# Mutations at the interface of a nanobody and a CRM domain-containing protein

The target is a CRM domain-containing protein.

Target sequence: MLTGKQKRFLRAEAHHLTPIFQVGKGGVNENMITQIKEALEVRELIKVAILQNNNDDKHQVAEDLAAGAGAELVQLIGHTVVLYKESRENKTIKLP

Starting nanobody, numbered sequentially along the chain: EVQLVESGGGLVQAGGSLRLSCVASGITLSKSLNAWYRQPPGNERDWVATIFLRGARLADSVKGRFTVSRDNAKNTLYLQMNSLEPEDTATYYCWDAKKDIWGQGTLVTVSS

Backbone model:
């Protein structure tokens, strides 16, 4: 859905964001996905931290978050996930 | 004008408690999501807690010790901090996601 140019733009916009959320030992669950959807509706572009714990594959966590929230996975760098979803009521980001 | 003002910081002994407040004006906190962050001296700003429409999430480092809440009638976000440790020493900031606005911070110092 996003073009390469659009992803590059979003990665630049996300560079200075602070994570609003941590995924810990419990992994991804339905309540977390609901909260991620809320955050994306408010802020379209969010950063989520994946805590280093022994049992989670960070790539699987990132994919589960994106799929569950109906969001684009913009970036996974280190243990930080950047998600994008166009807001229905708070459209702010203008994609190139 | 949109503004967030934190208060309630101070000096406290390890094991003690503090309650931080963040009063909002010019925005309605209940129509957004809100978070607490902290910046320890000489370090980057760290996420502490976020309050959503349903429920809240806290950083693993503060789970069981901190609670976040919001009083919609007073348009005020709270952070209750119990069992404080020296590692909790930081300037604490509140953040409103919808307007992407930060308060000016309140200093918490936890001594041994």
């Amino acid at each position: 859905m996003l073009t390469g140019k659009q992803k590059r733009f979003l990665r630049a916009e996300a560079h200075h964001l602070t994570p609003i959320f941590q995924v810990g030992k419990g992994g991804v669950n339905e309540n977390m996905i609901t909260q991620i959807k809320e955050a994306l509706e408010v802020r379209e572009l969010i950063k989520v931290a994946i805590l280093q714990n022994n049992n989670d594959d960070k790539h699987q966590v990132a994919e589960d978050l994106a799929a569950g929230a109906g969001a684009e996975l913009v970036q996974l760098i280190g243990h930080t996930v950047v998600l994008y979803k166009e807001s229905r009521e708070n459209k702010t980001i203008k994609l190139p | 004008e949109v503004q967030l003002v934190e208060s309630g910081g101070g000096l406290v002994q390890a094991g003690g408690s503090l309650r931080l407040s963040c009063v909002a004006s010019g925005i309605t906190l209940s129509k957004s999501l809100n978070a607490w962050y902290r910046q320890p001296p000489g370090n980057e700003r760290d996420w502490v807690a976020t309050i959503f429409l349903r429920g809240a999430r806290l950083a693993d480092s503060v789970k069981g010790r901190f609670t976040v809440s919001r009083d919609n009638a007073k348009n005020t976000l709270y952070l209750q901090m119990n069992s404080l440790e020296p590692e909790d020493t930081a300037t604490y900031y509140c953040w409103d996601a919808k307007k992407d606005i930060w308060g000016q911070g309140t200093l918490v110092t936890v001594s041994s």

All structures and outcomes described here are model predictions, and none comes from an experiment.

## The CDR2 loop and its neighbours

The first trial combines Leu53Val and Arg57Tyr in the binder's CDR2, and predicted affinity is essentially unchanged. Val53 keeps the backbone hydrogen bond to target Glu38 and also rests against that residue. Tyr57 stays on target Phe21, trades packing on Met32 for Gln35, and hydrogen-bonds to Asn31 instead of Gln35. The starting design remains the reference, the best design so far and the base for each new trial.

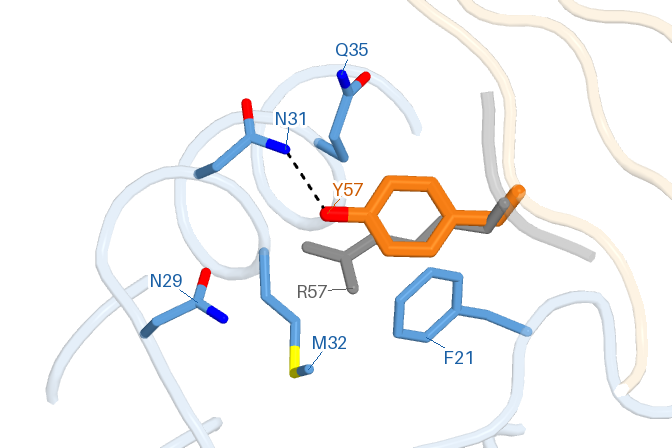
Arg57Tyr, with the old side chain in gray, the new one in orange, and target Phe21, Asn31, Met32 and Gln35 in blue. These views use one predicted model apiece and draw its polar contacts as dashes; the text goes by what most predictions agree on, which may be fewer bonds.

With Arg54His, also in CDR2, the modelled interaction is about as strong as before. The binder shifts, however: Arg54 makes a backbone hydrogen bond to target Gln35, whereas His54 lies against target Gln60 and bonds to Glu63. The mutation is not kept.

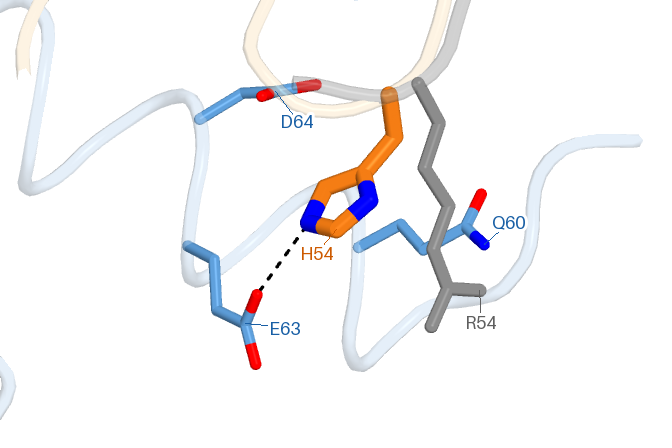
Arg54His near target Gln60, Glu63 and Asp64, with the old binder laid onto the new pose.

Pairing Phe52Gln in CDR2 with Ala97Ser in CDR3 makes predicted binding much weaker. In the reference, Phe52 lies against target Phe21 and Gln35, and Ala97 against target Arg43. The variant cannot be placed reliably. Both mutations replace nonpolar side chains with polar ones, so either could disrupt packing.

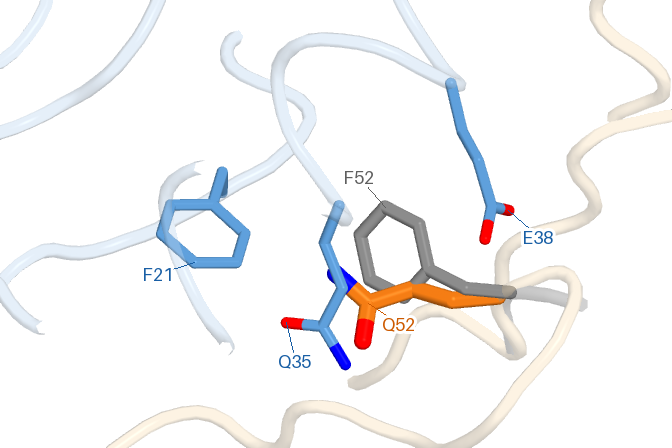
Phe52Gln laid onto the reference pose, beside target Phe21, Gln35 and Glu38.

Leu33Trp, in CDR1, sharply decreases predicted affinity. Leu33 sits against Ala39 and Val42 on a target helix, and the model finds no dependable arrangement for the variant. The indole may be too bulky for this space.

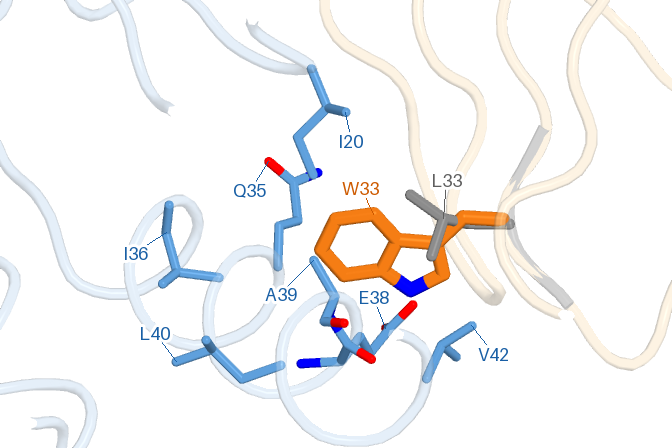
Leu33Trp laid onto the reference pose, among target residues including Ile20, Glu38, Ala39 and Val42.

Phe52Asp leaves the nanobody far less likely to bind, by the model. The ring that meets target Phe21 and Gln35 is gone, and no convincing complex emerges. This single mutation shows that position 52 matters, plausibly because aspartate both removes aromatic packing and brings a negative charge near target Glu38.

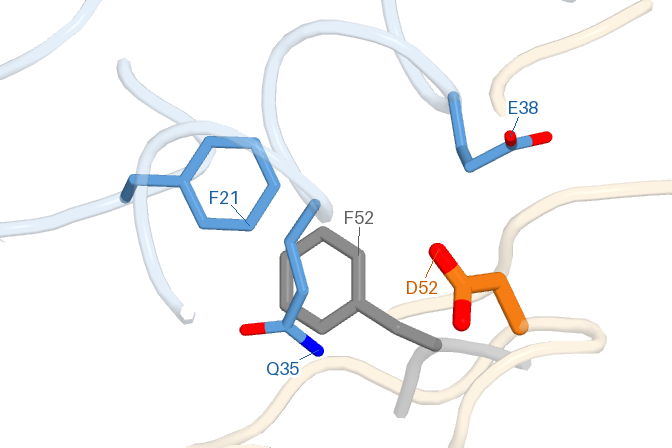
Phe52Asp with target Phe21, Gln35 and Glu38.

Predicted affinity is lower with Leu53Thr. Leu53 bonds to target Glu38 through its backbone, which threonine could also do, but the variant's placement is uncertain. The contacts do not explain the loss.

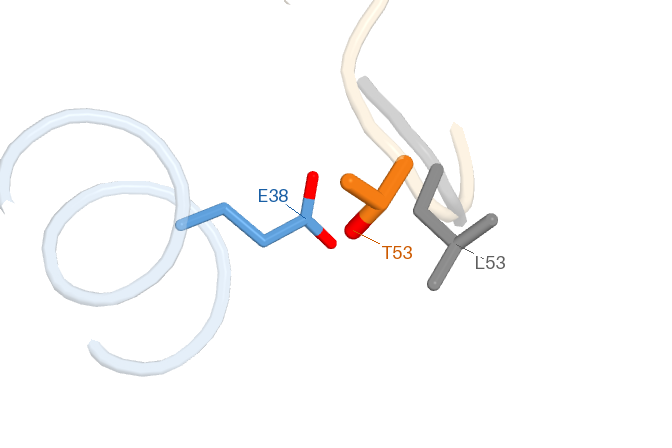
Leu53Thr laid onto the reference pose, next to target Glu38.

The next trial makes Arg54Ser, and the modelled interaction gets much stronger. The backbone hydrogen bond moves from target Gln35 to Glu38, and the serine side chain bonds to Glu38 as well. Elsewhere, binder Lys98 gains a hydrogen bond to target Asn90. A short hydroxyl side chain probably lets backbone and side chain hold the same carboxylate together. This variant becomes the reference.

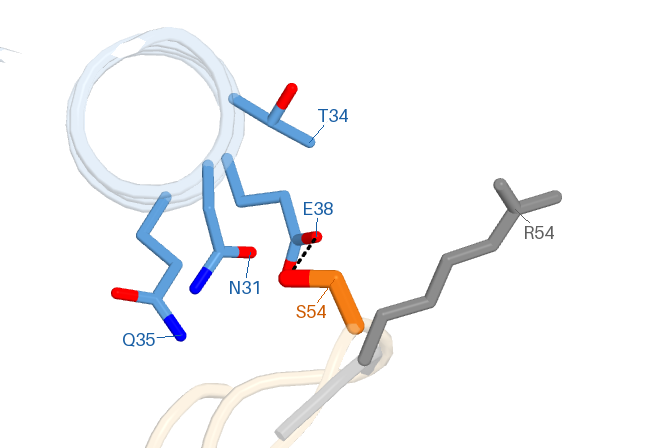
Arg54Ser with target Asn31, Thr34, Gln35 and Glu38.

On this background, Leu53Met makes no appreciable difference to predicted binding. Methionine retains the backbone bond to target Glu38 and adds nothing, as might be expected when similar hydrophobic residues are exchanged at a main-chain contact. The reference keeps Leu53.

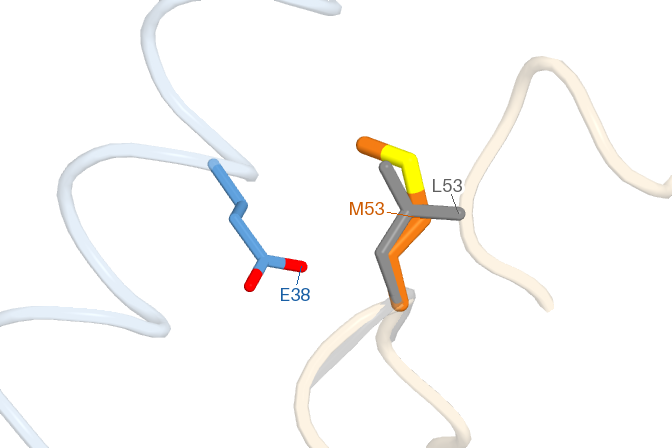
Leu53Met beside target Glu38.

## The three loops around the target helix

Ala97Leu, in CDR3, increases predicted affinity. Alanine touches only target Arg43, while leucine also reaches Ile20, Ala39 and Val42 and forms a backbone hydrogen bond to Arg43. It appears to fill a hydrophobic patch that alanine leaves open. Binder Trp95 and Trp102 gain contact with target Thr18, although binder Trp47 loses its packing and hydrogen bond with target Ile20. Leu97 joins Ser54 in the reference.

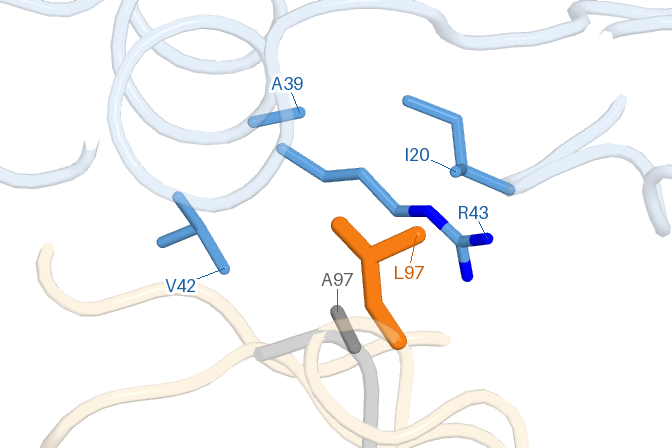
Ala97Leu with target Ile20, Ala39, Val42 and Arg43.

When Leu33Phe and Leu97Met are made together, predicted binding is weaker. Phe33 extends its contact from target Ala39 to Glu38 and Val42, while Met97 stops packing against target Arg43 but keeps the backbone bond. Binder Phe52 loses contact with target Glu38, and binder Lys98 its bond to target Asn90. This trial alone cannot apportion the loss between the mutations.

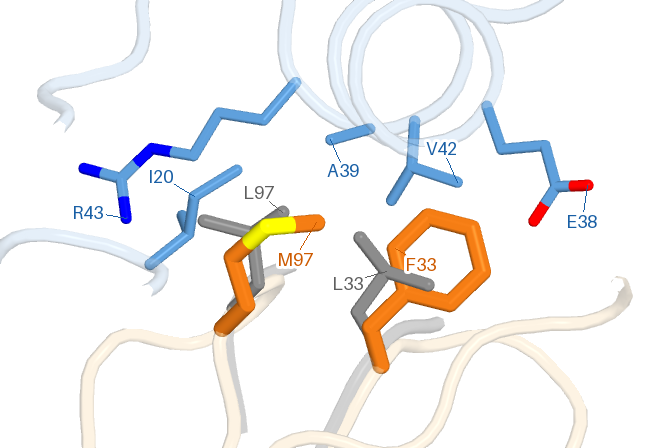
Leu97Met and Leu33Phe with target Ile20, Glu38, Ala39, Val42 and Arg43.

The CDR2 pair Phe52Asn and Arg57Val gives a much lower predicted affinity. Asn52 hydrogen-bonds to target Gln35 and Glu38, and Val57 touches target Asn31, Met32 and Gln35, but neither retains contact with target Phe21. The hydrogen bonds from binder positions 50, 53 and 57 to target Ile20, Glu38 and Gln35, respectively, also disappear. The new polar contacts seem a poor substitute for covering Phe21, though neither mutation is isolated.

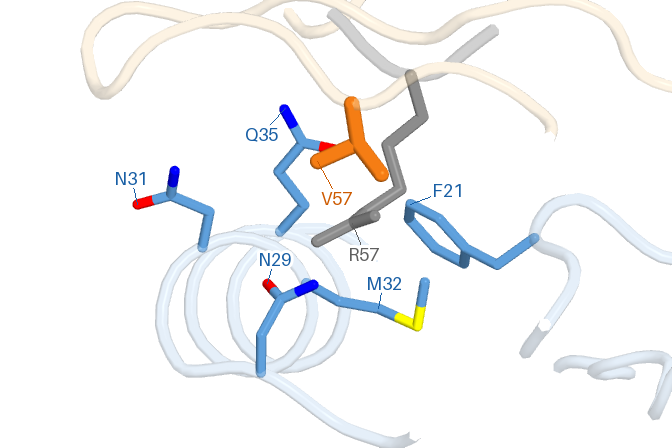
Arg57Val with target Phe21, Asn29, Asn31, Met32 and Gln35.

With Leu97Met alone, the modelled interaction gets weaker. Methionine reaches the same target residues as leucine. Elsewhere, binder Trp95 leaves target Thr18 while other contacts form, including the bond from binder Trp47 to target Ile20, so the contacts offer no clear explanation. Branched leucine may simply fit better than flexible methionine. This mutation could also account for the earlier loss alongside Leu33Phe.

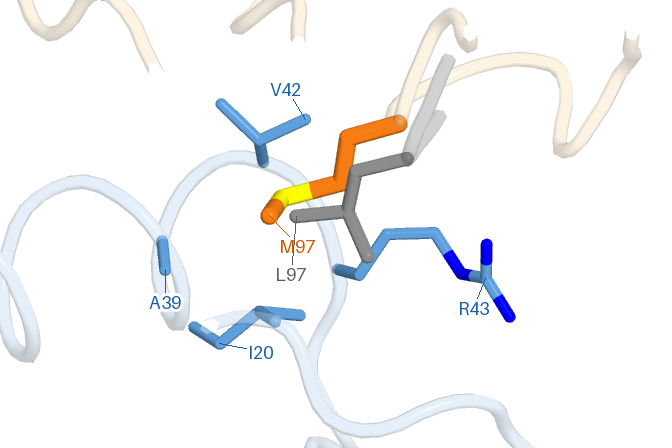
Leu97Met with target Ile20, Ala39, Val42 and Arg43.

Ser32Gly in CDR1 and Ala56Tyr in CDR2 together leave predicted affinity about level. Before and after, position 32 only grazes target Val42 and position 56 only brushes target Gln35, which may explain their tolerance. Binder Phe52 and Lys98 lose their respective contacts with target Glu38 and Asn90 at no evident cost. Neither mutation is carried forward.

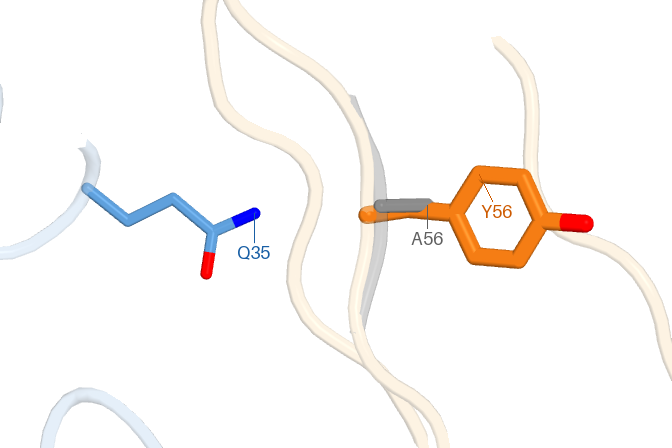
Ala56Tyr beside target Gln35.

Combining Leu33Gln with Leu97Tyr makes binding far less likely, by the model. Both positions leave the patch around target Ala39: Gln33 bonds to the backbone of target Asp64, and Tyr97 lies on target Gly68. The salt bridge from binder Asp100 to target Arg43 is lost too. A polar amide, a large phenol or both may be unsuited to the original nonpolar site.

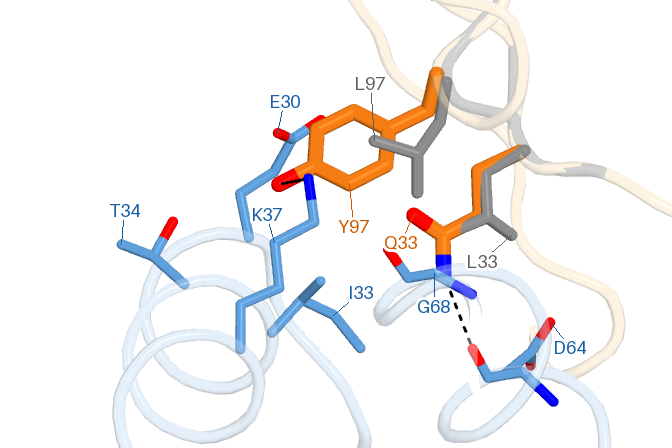
Leu97Tyr and Leu33Gln near target residues including Asp64 and Gly68, with the old binder laid onto the new pose.

## CDR1 and CDR2 beside target Glu38 and Ala39

Ser32Asn with Ser54Arg greatly weakens predicted binding. Position 32 stays at the fringe of target Val42. Arg54 forms a salt bridge with target Glu38, but gives up serine's hydrogen bonds to it and returns its backbone bond to Gln35. Given the earlier effect of Arg54Ser alone, the reversal is the likelier cause, suggesting that charge pairing cannot replace serine's close geometry.

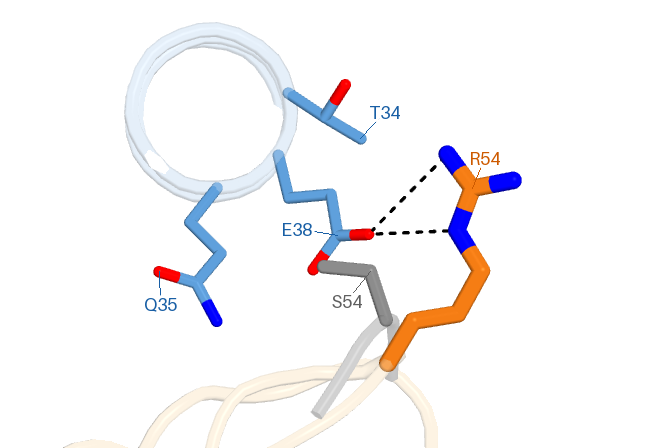
Ser54Arg with target Thr34, Gln35 and Glu38.

Leu33Trp, now made in the presence of Ser54 and Leu97, again lowers predicted affinity steeply. Where leucine touches target Ala39, tryptophan also reaches Ile20, Phe21, Gln35 and Glu38, hydrogen-bonding to the last. Yet in the binder's framework, Tyr37 loses its packing on target Thr18, and Trp47 on target Phe21 and Gln22. The large ring seems to gain local contacts by prying another part of the interface apart.

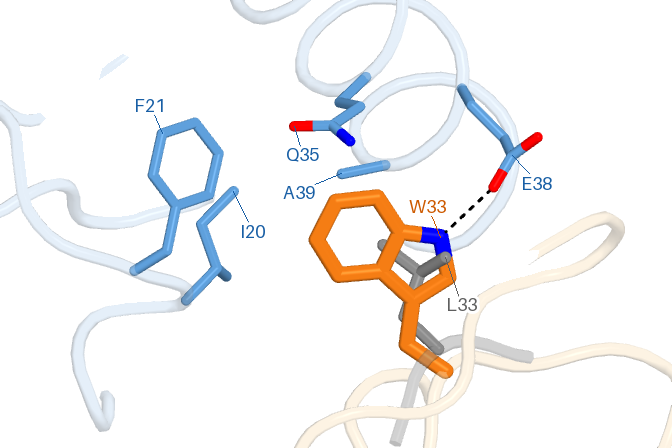
Leu33Trp with target Ile20, Phe21, Gln35, Glu38 and Ala39.

With Leu33Val and Leu53Pro together, predicted affinity is higher. Val33 preserves the contact with target Ala39. Pro53, which has no amide hydrogen, rests against target Glu38 in place of the backbone bond, and binder Phe52 loses its contact with that glutamate. The contacts do not account for the gain, which might reflect a stiffer CDR2, an easier fit at position 33, or both. Both mutations are kept.

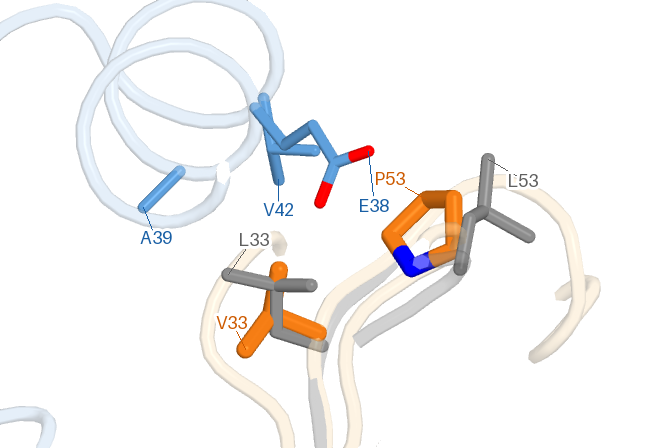
Leu33Val and Leu53Pro with target Glu38, Ala39 and Val42.

## The interface as a whole

The best design carries Leu33Val, Leu53Pro, Arg54Ser and Ala97Leu. Its interface is modelled with confidence, and its predicted binding is much stronger than that of the starting nanobody.

Final sequence: EVQLVESGGGLVQAGGSLRLSCVASGITLSKSVNAWYRQPPGNERDWVATIFPSGARLADSVKGRFTVSRDNAKNTLYLQMNSLEPEDTATYYCWDLKKDIWGQGTLVTVSS

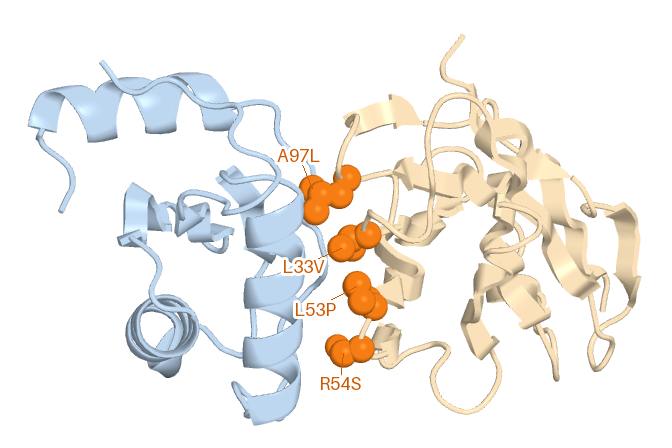
The final complex, with the target in pale blue, the binder in pale orange and the mutated side chains as orange spheres.

The predictions favor a binder that covers the target's nonpolar surface and holds its Glu38 at close range. This means serine at binder position 54, leucine at 97 against target Ile20, Ala39, Val42, Arg43 and Ile46, and phenylalanine at 52 against target Phe21. Position 33 suits a modest aliphatic residue, with valine favored when paired with proline at 53.

Other binder residues support this core. Arg57 lies across target Phe21, Met32 and Gln35, although a variant with tyrosine there fares similarly. Asp100 pairs with target Arg43, and Tyr37, Trp47, Thr50, Trp95 and Trp102 line the target loop from Thr18 to Gln22, though none of these is tested by mutation.

The predictions disfavor tryptophan at binder position 33, aspartate at 52, threonine at 53, arginine or histidine in place of Ser54, and alanine or methionine in place of Leu97. Polar amides at 33 or 52 and tyrosine at 97 also look unfavorable, but only on the evidence of paired mutations. Across the site, the model prefers side chains that fit the existing pose to those that add contacts by disturbing it.